A flat, mixed surface poses an awkward problem for an antibody: greasy patches small enough to be missed, basic side chains that punish the wrong charge, and loops that offer mostly their backbone. The target here is the replication initiator A N-terminal domain-containing protein from Eubacteriales, and the binder is an antibody Fv, one heavy-chain and one light-chain variable domain. Every structure here is modelled, and each verdict on binding comes from a computed judgement of the interface, not from a bench measurement. Residues are numbered sequentially along each chain as shown, not by an antibody scheme.

Target sequence: MFTFFRLPKCLVNNVYFAELSADAKLLYAFFLDRVSLSIKNGWIDDKGRVFIYYSVKRVCKDLNCGTQKACKLLDELEKAGVLERKRQGPGKPNKLYLKKVF

Starting binder: VH: EVQLVESGGGLVQPGGSLRLSCVASGLTFDSPLMSWVRQAPGKGLEWVSAILLDLDITYYSDSVKGRFTISRDSSMNTLYLQMDSLRVEDTAVYFCARPGLHKGDGGLRPRGLGDYWGQGTLVTVSS VL: QSVVTQPPSVSAAPGQKVTISCSGGSFFSDDDIVSWYQQLPGTAPKLLIYDSNKRPSGIPDRFSGSKSGTSATLDITGLQTGDEADYYCGTLGDSGFSEVFGGGTKLTVL

Backbone model:
Amino acid sequence: MFTFFRLPKCLVNNVYFAELSADAKLLYAFFLDRVSLSIKNGWIDDKGRVFIYYSVKRVCKDLNCGTQKACKLLDELEKAGVLERKRQGPGKPNKLYLKKVF
Amino acid sequence: EVQLVESGGGLVQPGGSLRLSCVASGLTFDSPLMSWVRQAPGKGLEWVSAILLDLDITYYSDSVKGRFTISRDSSMNTLYLQMDSLRVEDTAVYFCARPGLHKGDGGLRPRGLGDYWGQGTLVTVSS
Amino acid sequence: QSVVTQPPSVSAAPGQKVTISCSGGSFFSDDDIVSWYQQLPGTAPKLLIYDSNKRPSGIPDRFSGSKSGTSATLDITGLQTGDEADYYCGTLGDSGFSEVFGGGTKLTVL
């Protein structure tokens, strides 16, 4: 039995995203898959935006990488304008908002 | 006040196509979810398709996957359902629906599938 | 066949109480949330109960919902002839973007 992640083709085919690493594109697909749970989990903010929780530790585990690389990948996605991170204060996980790719 | 108005239903032969529209008024598209739900004559409610408006992520029931396409035009506050390769069993009244939101522990959650429903548009697929 | 089961019909006299059940077997877990919809003849469905036991504004308190384990109920007290309708329970699917509806219950007020 196969399961799948959905990767938007424009992340691969559009020159705007040419500087995103392959691992950053894969991470976006992991985040997109997690969005599927946000409605059921009640992860909608007071402006009606859907968010996810996804720790740096989880990035390290899922991509089999170190913390420096995980943080770099998150920075790549944010710099490209497809991810926004919002802090919630001490001891609370950041809210991650995916942004629409073209 | 939120209003949803469906249009585009009609009589079509099997294998044909129709495009349904749902126009929203009195609401910005702040709620992240809109859906199509159908009801065959004398039958119960069946979810058909949904879209997450922020990301344009689409979902389909198995009964329509590959034949129907949900989309939207945010500049017109309009949701669409393109129905191709129609079958007799697709005969139904088609409703669009949009949930409101309520406070939960960690954020907001939808109030079912539809605080707001249109009055429906009838699609009849027959020879 | 629907994975969410409701009795096909119930009836009671005006002023009385009726209970409509909704059971999902493996599809309902303790964490799942149930909604109830009322559909008057010839009209669109109307949200009656959300979050398993909460009423939208404008829904009288003689409508109440509850959930225990894999089963949910809608209670209607003080029945009125205007309550004669089809009633559907529903729960969000695994992705949170779908709704799985029960088969519906026709309420007749005699």
């Amino acid at each position: 039995m196969f399961t799948f992640f959905r990767l938007p083709k424009c992340l691969v085919n559009n020159v705007y995203f040419a500087e995103l690493s392959a691992d950053a594109k894969l991470l976006y697909a992991f985040f997109l898959d997690r969005v599927s749970l946000s409605i059921k989990n009640g992860w909608i903010d007071d402006k009606g935006r859907v968010f996810i929780y996804y720790s740096v530790k989880r990035v390290c585990k899922d991509l089999n990488c170190g913390t420096q690389k995980a943080c770099k990948l998150l920075d790549e996605l944010e710099k490209a304008g497809v991810l926004e991170r919002k802090r919630q204060g001490p001891g609370k996980p950041n809210k991650l908002y995916l942004k629409k790719v073209f | 006040e939120v209003q949803l108005v469906e249009s585009g239903g009609g009589l079509v032969q099997p294998g044909g196509s129709l495009r349904l529209s749902c126009v929203a008024s009195g609401l910005t598209f702040d709620s992240p979810l809109m859906s199509w739900v159908r009801q065959a004559p004398g039958k119960g409610l069946e979810w058909v398709s949904a879209i997450l408006l922020d990301l344009d992520i689409t979902y389909y029931s198995d009964s329509v996957k590959g034949r129907f396409t949900i989309s939207r035009d945010s500049s017109m506050n309009t949701l669409y359902l393109q129905m191709d390769s129609l079958r007799v069993e697709d005969t139904a009244v088609y409703f669009c629906a949009r949930p409101g939101l309520h406070k939960g522990d960690g954020g907001l959650r939808p109030r079912g599938l539809g605080d707001y429903w249109g009055q429906g548009t009838l699609v009849t697929v027959s020879s | 066949q629907s994975v969410v089961t409701q009795p096909p019909s119930v009836s009671a006299a005006p002023g009385q109480k009726v209970t409509i059940s909704c059971s999902g077997g493996s599809f309902f877990s303790d964490d799942d949330i149930v909604s109830w919809y009322q559909q008057l003849p010839g009209t669109a469905p109307k949200l009656l109960i959300y979050d398993s036991n909460k009423r939208p504004s404008g829904i009288p308190d003689r409508f109440s919902g509850s959930k225990s384990g894999t089963s949910a109920t809608l209670d209607i007290t003080g029945l009125q002839t205007g309550d004669e309708a089809d009633y559907y329970c529903g729960t969000l699917g695994d992705s949170g973007f779908s709704e799985v509806f029960g088969g519906g219950t026709k309420l007749t007020v005699l």

The target's site combines a helix carrying Leu32, Val35, Ser36, Ile39 and Lys40, a loop running from Gly42 to Phe51, and a basic edge formed by Arg6, Lys99 and Lys100. In the starting model, heavy-chain CDR-H2 lies over the basic edge, with Asp56 in a salt bridge to target Lys100. CDR-H3 covers the Gly42–Ile44 stretch, and light-chain Phe97 packs on Val35 and Ile39 of the helix. Each trial below alters the running best, which at first is this starting binder.

Trial 1 is heavy-chain Gly107Val. Gly107 sits in CDR-H3 and makes only slight contact with target Gly42 and Ile44. Binding of the target by this binder after Gly107Val is predicted to deteriorate, so the starting binder remains the running best. Val107 does pack on Gly42, but neighbouring Leu108 loses its backbone hydrogen bond with that same residue. A likely reason is that the added bulk disturbs the loop's backbone pairing.

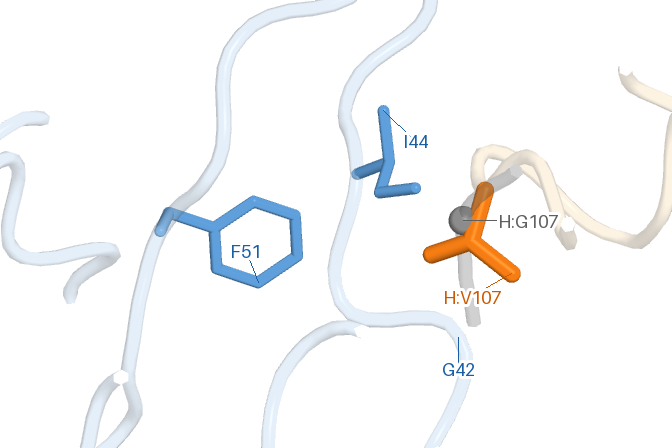
Heavy-chain Gly107Val near target Gly42, Ile44 and Phe51, with the old side chain in gray, the new one in orange and the target's residues in blue. Here and below, any dashes link polar atoms that lie close in one sampled model; only those that persist from model to model count as bonds in the text.

Trial 2 places a longer, flexible side chain at the same position: heavy-chain Gly107Met, again replacing a glycine that only grazes Gly42 and Ile44. Annotation for Gly107Met: probably a worse binder. The running best is unchanged. Met107 packs on target Trp43, yet the backbone bond from Leu108 to Gly42 is lost again, and Pro110 shifts its packing from Ile39 to Ile44. The new greasy contact probably does not repay the disturbance.

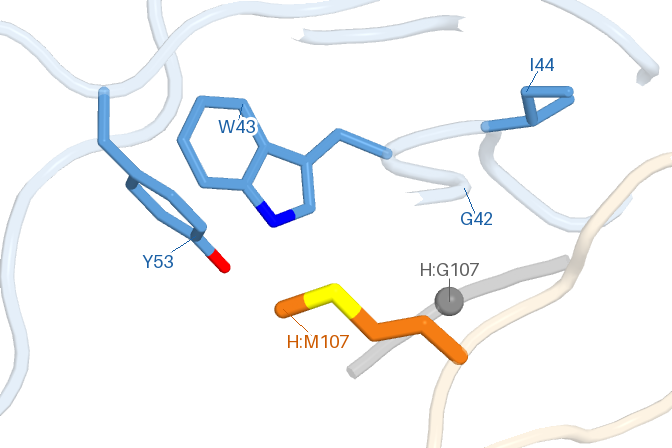
Heavy-chain Gly107Met beside target Gly42, Trp43, Ile44 and Tyr53.

Trial 3 is heavy-chain Gly107Tyr, an aromatic side chain with a polar hydroxyl in place of the same lightly touching glycine. Note on Gly107Tyr: predicted binding goes down, and the mutation is not kept. Tyr107 gains a good deal locally, packing on target Trp43 and Phe51 and hydrogen bonding to Tyr53. Even so, Leu108 again gives up its backbone bond with Gly42, and Pro110 leaves Ile39. The shared loss suggests that this position suffers from having any side chain at all.

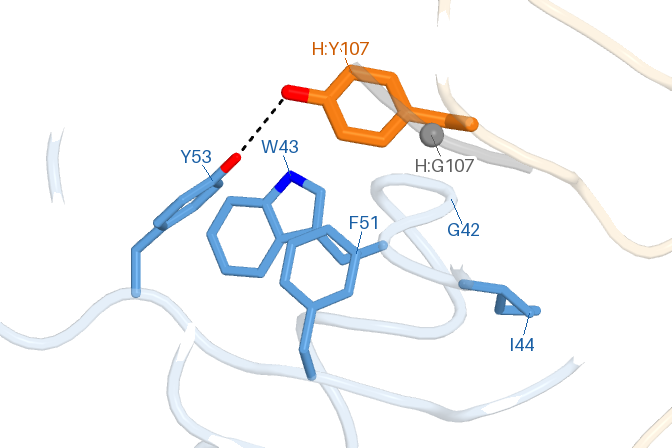
Heavy-chain Gly107Tyr among target Gly42, Trp43, Ile44, Phe51 and Tyr53.

Trial 4 moves to CDR-H1 with heavy-chain Pro32Trp. Pro32 packs on target Ile44 and Val50. Binding of the target by this binder after Pro32Trp is predicted to deteriorate, and proline stays. Trp32 packs on the same two residues, while the Thr58 backbone bond to Arg6 and the Pro110 contact with Ile39 disappear. The large ring, it seems, adds bulk without reaching any new partner.

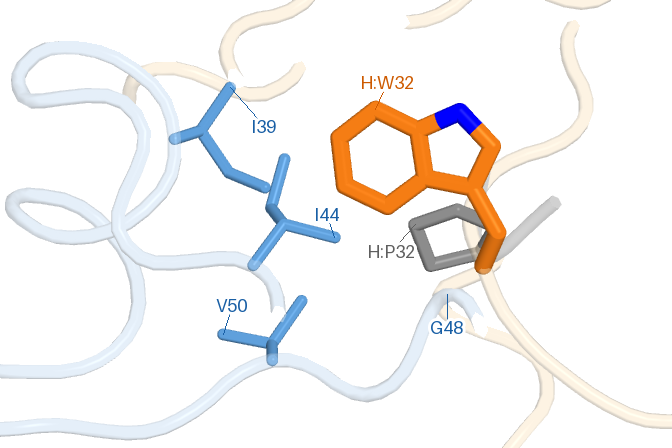
Heavy-chain Pro32Trp facing target Ile39, Ile44, Gly48 and Val50.

Trial 5 joins two mutations, heavy-chain Asp54Gln + light-chain Phe97Tyr. Asp54, in CDR-H2, lightly touches target Arg49, Val50 and Lys100; Phe97, in CDR-L3, packs on Val35 and Ile39. Annotation for Asp54Gln + Phe97Tyr: probably a better binder. Both mutations are carried forward in the new running best. The Gln54 side chain packs on Arg49 and hydrogen bonds to the backbone of Val50 and Leu98. Tyr97 keeps the helix contacts, adds Ser36, and bonds to the backbone of Val35. Polar groups that meet exposed backbone may explain the gain, though the pair does not show which mutation matters more.

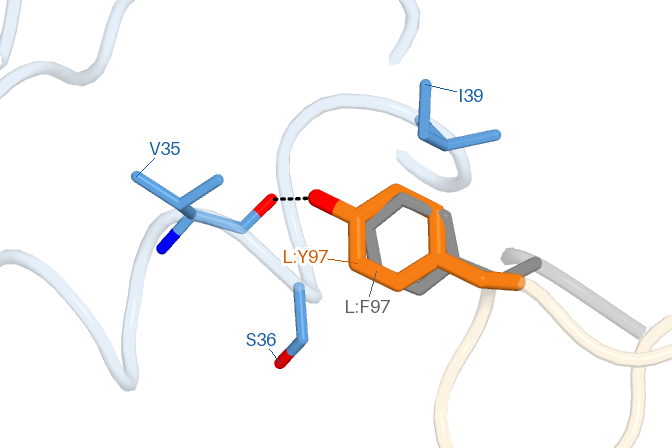
Light-chain Phe97Tyr against target Val35, Ser36 and Ile39.

Trial 6 is heavy-chain Leu108Phe. Leu108 pairs through its backbone with target Gly42 and Ile44, and its side chain packs on Ile44 and Asp45. Note on Leu108Phe: predicted binding goes up, and Phe108 enters the running best. Both backbone bonds survive, and the side chain now packs on Asp46 as well. The larger aromatic ring probably covers more of the loop without upsetting the pairing beneath it.

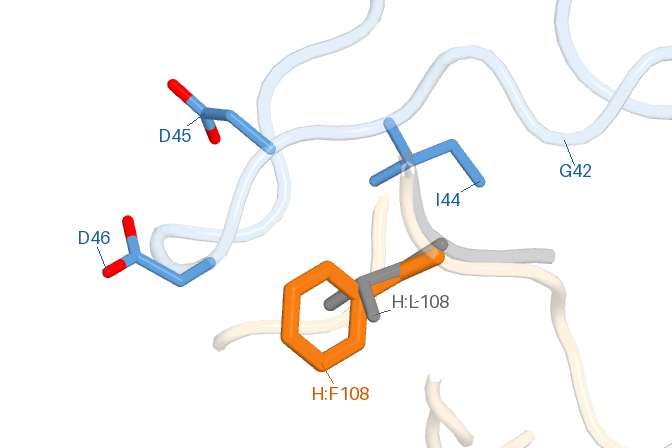
Heavy-chain Leu108Phe over target Gly42, Ile44, Asp45 and Asp46.

Trial 7 returns to CDR-L3 with light-chain Tyr97Leu. Tyr97 packs on target Val35, Ser36 and Ile39 and hydrogen bonds to the backbone of Val35. Binding of the target by this binder after Tyr97Leu is predicted to remain comparable, so tyrosine stays in the running best. Leu97 keeps only the packing on Ile39. Elsewhere, heavy-chain Arg109 gains a bond to the backbone of Asn41, which may offset what is lost.

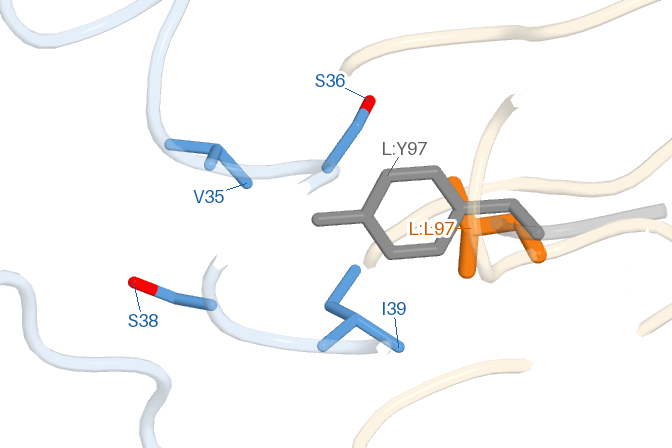
Light-chain Tyr97Leu by target Val35, Ser36, Ser38 and Ile39.

Trial 8 pairs heavy-chain Gln54Ser + Arg109Val. Gln54 packs on target Arg49 and bonds to the backbone of Val50 and Leu98; Arg109, in CDR-H3, packs on Gly42 and bonds to the backbone of Lys40. Annotation for Gln54Ser + Arg109Val: probably a much worse binder. The running best stands. Ser54 and Val109 both make only marginal contact. Two longer polar side chains are lost together, which plausibly accounts for the large drop, but their shares cannot be separated.

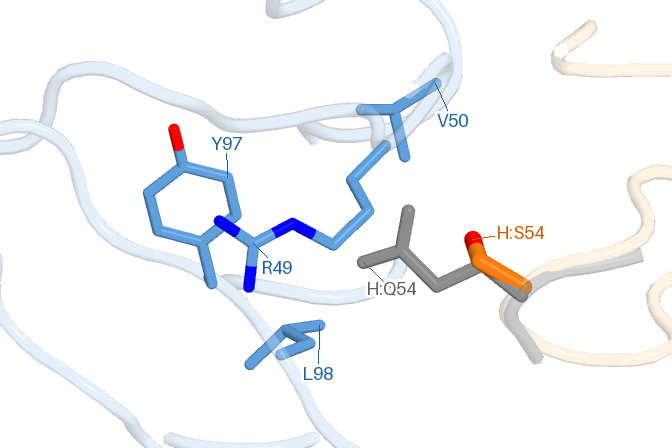
Heavy-chain Gln54Ser near target Arg49, Val50, Tyr97 and Leu98.

Trial 9 repeats heavy-chain Gly107Met, now with Phe108 next door. Gly107 still only brushes target Gly42 and Ile44. Note on Gly107Met: predicted binding goes down, this time by a wide margin, and glycine is retained. Met107 packs on Trp43 and Phe51, but Phe108 loses its backbone bond with Gly42 and Arg109 its bond to the backbone of Lys40. As before, the side chain appears to cost the loop more than it earns.

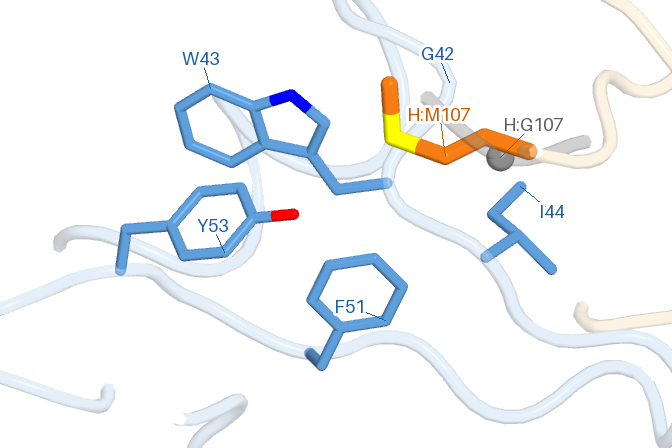
Heavy-chain Gly107Met, in the later background, near target Gly42, Trp43, Ile44, Phe51 and Tyr53.

Trial 10 is heavy-chain Ile57Leu, in CDR-H2. Ile57 makes slight contact with target Arg6 and Leu32. Binding of the target by this binder after Ile57Leu is predicted to improve, and Leu57 joins the running best. It packs on Arg6 and Val35, and the Thr58 backbone bond to Arg6 returns. Light-chain Tyr97 loses its bond to the Val35 backbone. Leucine is the same size as isoleucine but differently branched, which may let it fill this spot better.

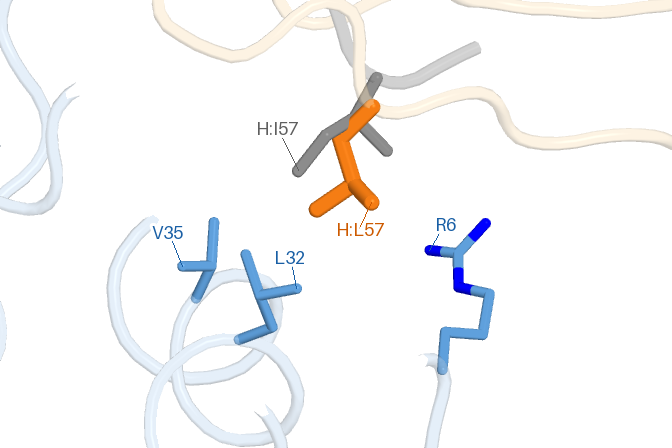
Heavy-chain Ile57Leu beside target Arg6, Leu32 and Val35.

Trial 11 is heavy-chain Phe108Leu. Phe108 holds its backbone bonds with target Gly42 and Ile44 and packs on Ile44, Asp45 and Asp46. Annotation for Phe108Leu: probably a worse binder, so phenylalanine remains. Leu108 keeps the backbone bonds but no longer packs on Asp46, in keeping with the idea that the larger ring gives useful coverage.

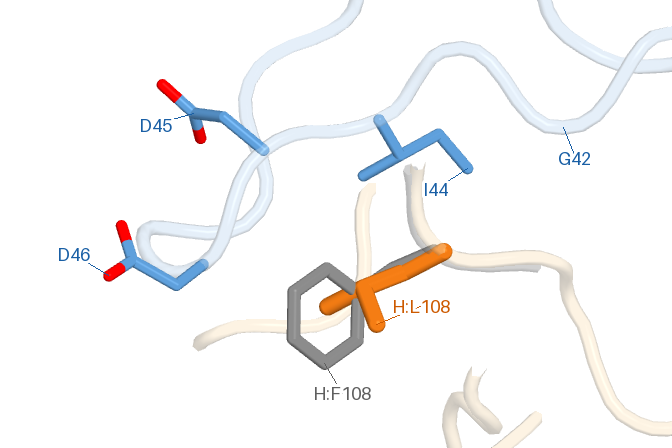
Heavy-chain Phe108Leu over target Gly42, Ile44, Asp45 and Asp46.

Trial 12 combines heavy-chain Phe108Leu + light-chain Asp31Thr. Phe108 makes the contacts just described; Asp31, in CDR-L1, has no steady contact with the target. Note on Phe108Leu + Asp31Thr: predicted binding goes down, and neither mutation is adopted. Leu108 again lacks the Asp46 contact, and Thr31 touches nothing steadily. The loss of the ring may suffice as a reason; any effect of Asp31Thr stays unresolved.

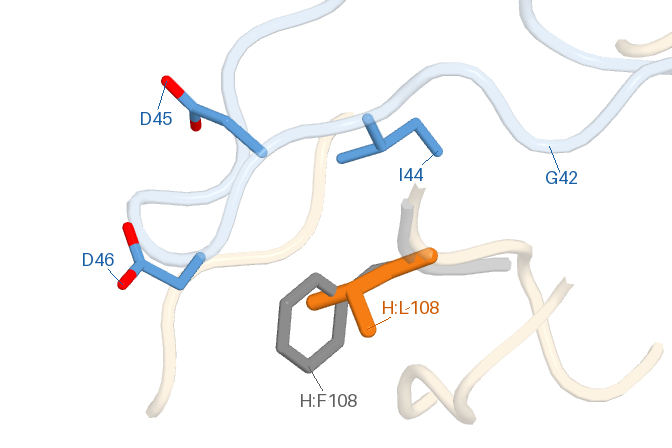
Heavy-chain Phe108Leu, made together with light-chain Asp31Thr, near target Gly42, Ile44, Asp45 and Asp46.

Trial 13 is heavy-chain Pro32Leu. In the running best, Pro32 lightly touches target Ile44, Gly48 and Val50. Binding of the target by this binder after Pro32Leu is predicted to deteriorate, and proline is kept. Leu32 forms backbone hydrogen bonds with Gly48, and Ser31 gains a bond to the backbone of Lys47, while Arg109 loses its bond to the backbone of Asn41. On contacts alone, the result is not clearly explained.

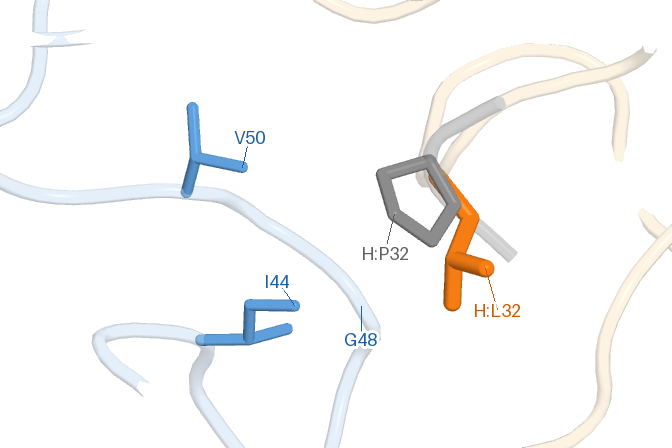
Heavy-chain Pro32Leu facing target Ile44, Gly48 and Val50.

Trial 14 joins light-chain Ser52Asn + Gly96Glu. Ser52, in CDR-L2, has no steady target contact; Gly96, in CDR-L3, grazes Ser36, Ile39 and Lys40. Annotation for Ser52Asn + Gly96Glu: probably a worse binder. The running best is unchanged. Glu96 forms a salt bridge with target Arg6, a sensible match of charges, and Asn52 touches nothing steadily. Arg109 loses its bond to the Asn41 backbone, but the contacts do not settle why the pair falls short.

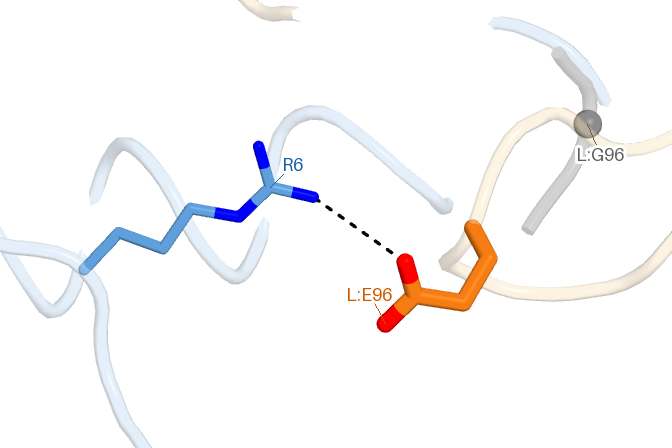
Light-chain Gly96Glu near target Arg6, with the old binder laid onto the new pose.

Trial 15 tests heavy-chain Phe108Leu + light-chain Gly96Glu. Phe108 packs on target Ile44, Asp45 and Asp46 above its backbone bonds, and Gly96 makes its usual slight contacts. Note on Phe108Leu + Gly96Glu: predicted binding goes down sharply, and both are set aside. Leu108 drops Asp46, and Glu96 now finds no steady partner. An acid left without its salt bridge may add to the cost of losing the ring, though the pair does not apportion the damage.

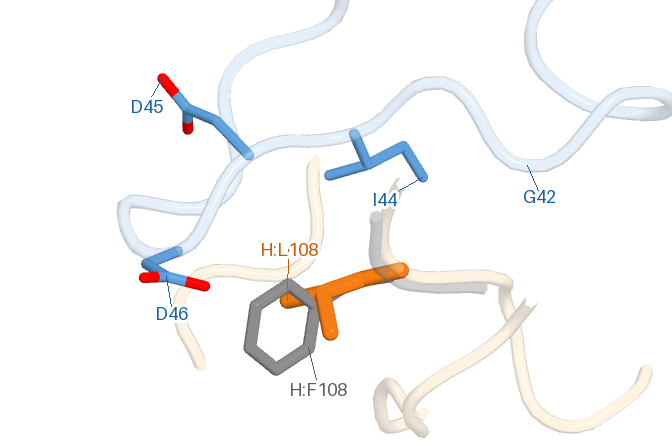
Heavy-chain Phe108Leu, made together with light-chain Gly96Glu, near target Gly42, Ile44, Asp45 and Asp46.

Trial 16 pairs heavy-chain Pro110Val + light-chain Tyr97Leu. Pro110, in CDR-H3, packs on target Ile44, and Tyr97 packs on Ser36. Binding of the target by this binder after Pro110Val + Tyr97Leu is predicted to remain comparable, so the running best is kept. Val110 packs on Ile39 instead, and Leu97 barely reaches that residue. Phe108 loses its backbone bond with Gly42, yet no net loss follows; perhaps one greasy contact simply replaces another.

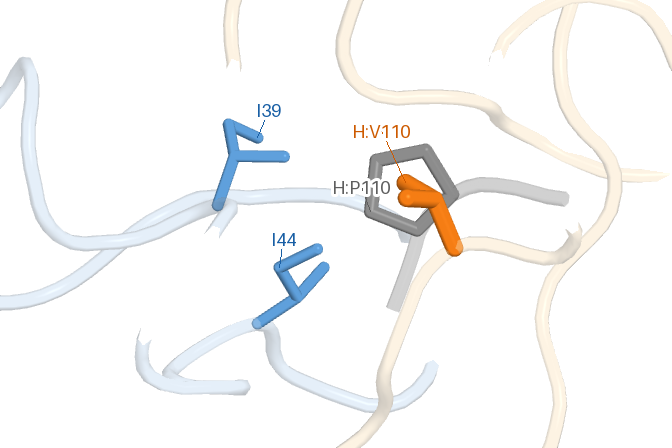
Heavy-chain Pro110Val between target Ile39 and Ile44.

The overall best is therefore the binder from trial 10, which carries heavy-chain Asp54Gln, Ile57Leu and Leu108Phe with light-chain Phe97Tyr. It is predicted to bind far better than the starting binder.

Final binder: VH: EVQLVESGGGLVQPGGSLRLSCVASGLTFDSPLMSWVRQAPGKGLEWVSAILLQLDLTYYSDSVKGRFTISRDSSMNTLYLQMDSLRVEDTAVYFCARPGLHKGDGGFRPRGLGDYWGQGTLVTVSS VL: QSVVTQPPSVSAAPGQKVTISCSGGSFFSDDDIVSWYQQLPGTAPKLLIYDSNKRPSGIPDRFSGSKSGTSATLDITGLQTGDEADYYCGTLGDSGYSEVFGGGTKLTVL

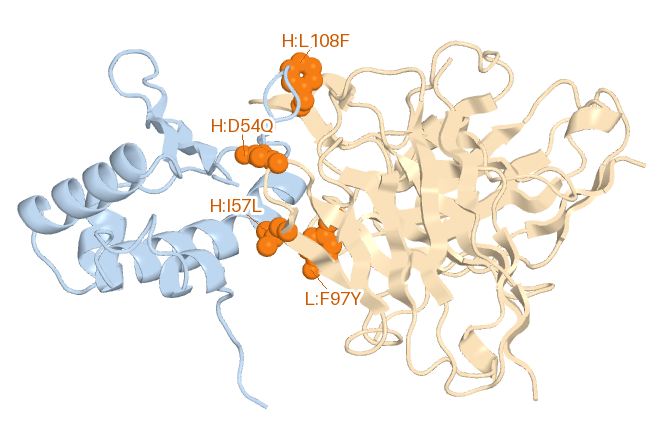
The whole final complex, with the target in pale blue, the binder in pale orange and the side chains that differ from the start as orange spheres.

What the predictions favor for this target is a CDR-H3 that pairs closely with the Gly42–Ile44 loop. Heavy-chain position 107 is best left as glycine: valine, methionine and tyrosine all lose there, even when they gain contacts. Position 108 favors phenylalanine over leucine, a large aromatic ring spread over Ile44, Asp45 and Asp46. Arginine at 109 reaches target backbone and is prudent to keep, though its removal was tried only alongside that of Gln54.

In CDR-H2, position 54 seems to suit a long, uncharged polar side chain that can bond to the backbone of Val50 and Leu98, although glutamine arrived and left in company. Position 57 favors leucine against Arg6 and Val35. Asp56, in its salt bridge with Lys100, fits the basic edge but was never varied. In CDR-H1, proline at 32 outperforms both tryptophan and leucine.

The light chain offers more freedom at 97, where tyrosine and leucine come out alike. At 96, glutamate is best avoided, with the reservation that it was only tried in pairs: a matching charge on Arg6 did not rescue it. The broader lesson is that a new contact is worth having only if the backbone pairing and polar bonds around it hold, and even then contacts alone do not foretell every outcome.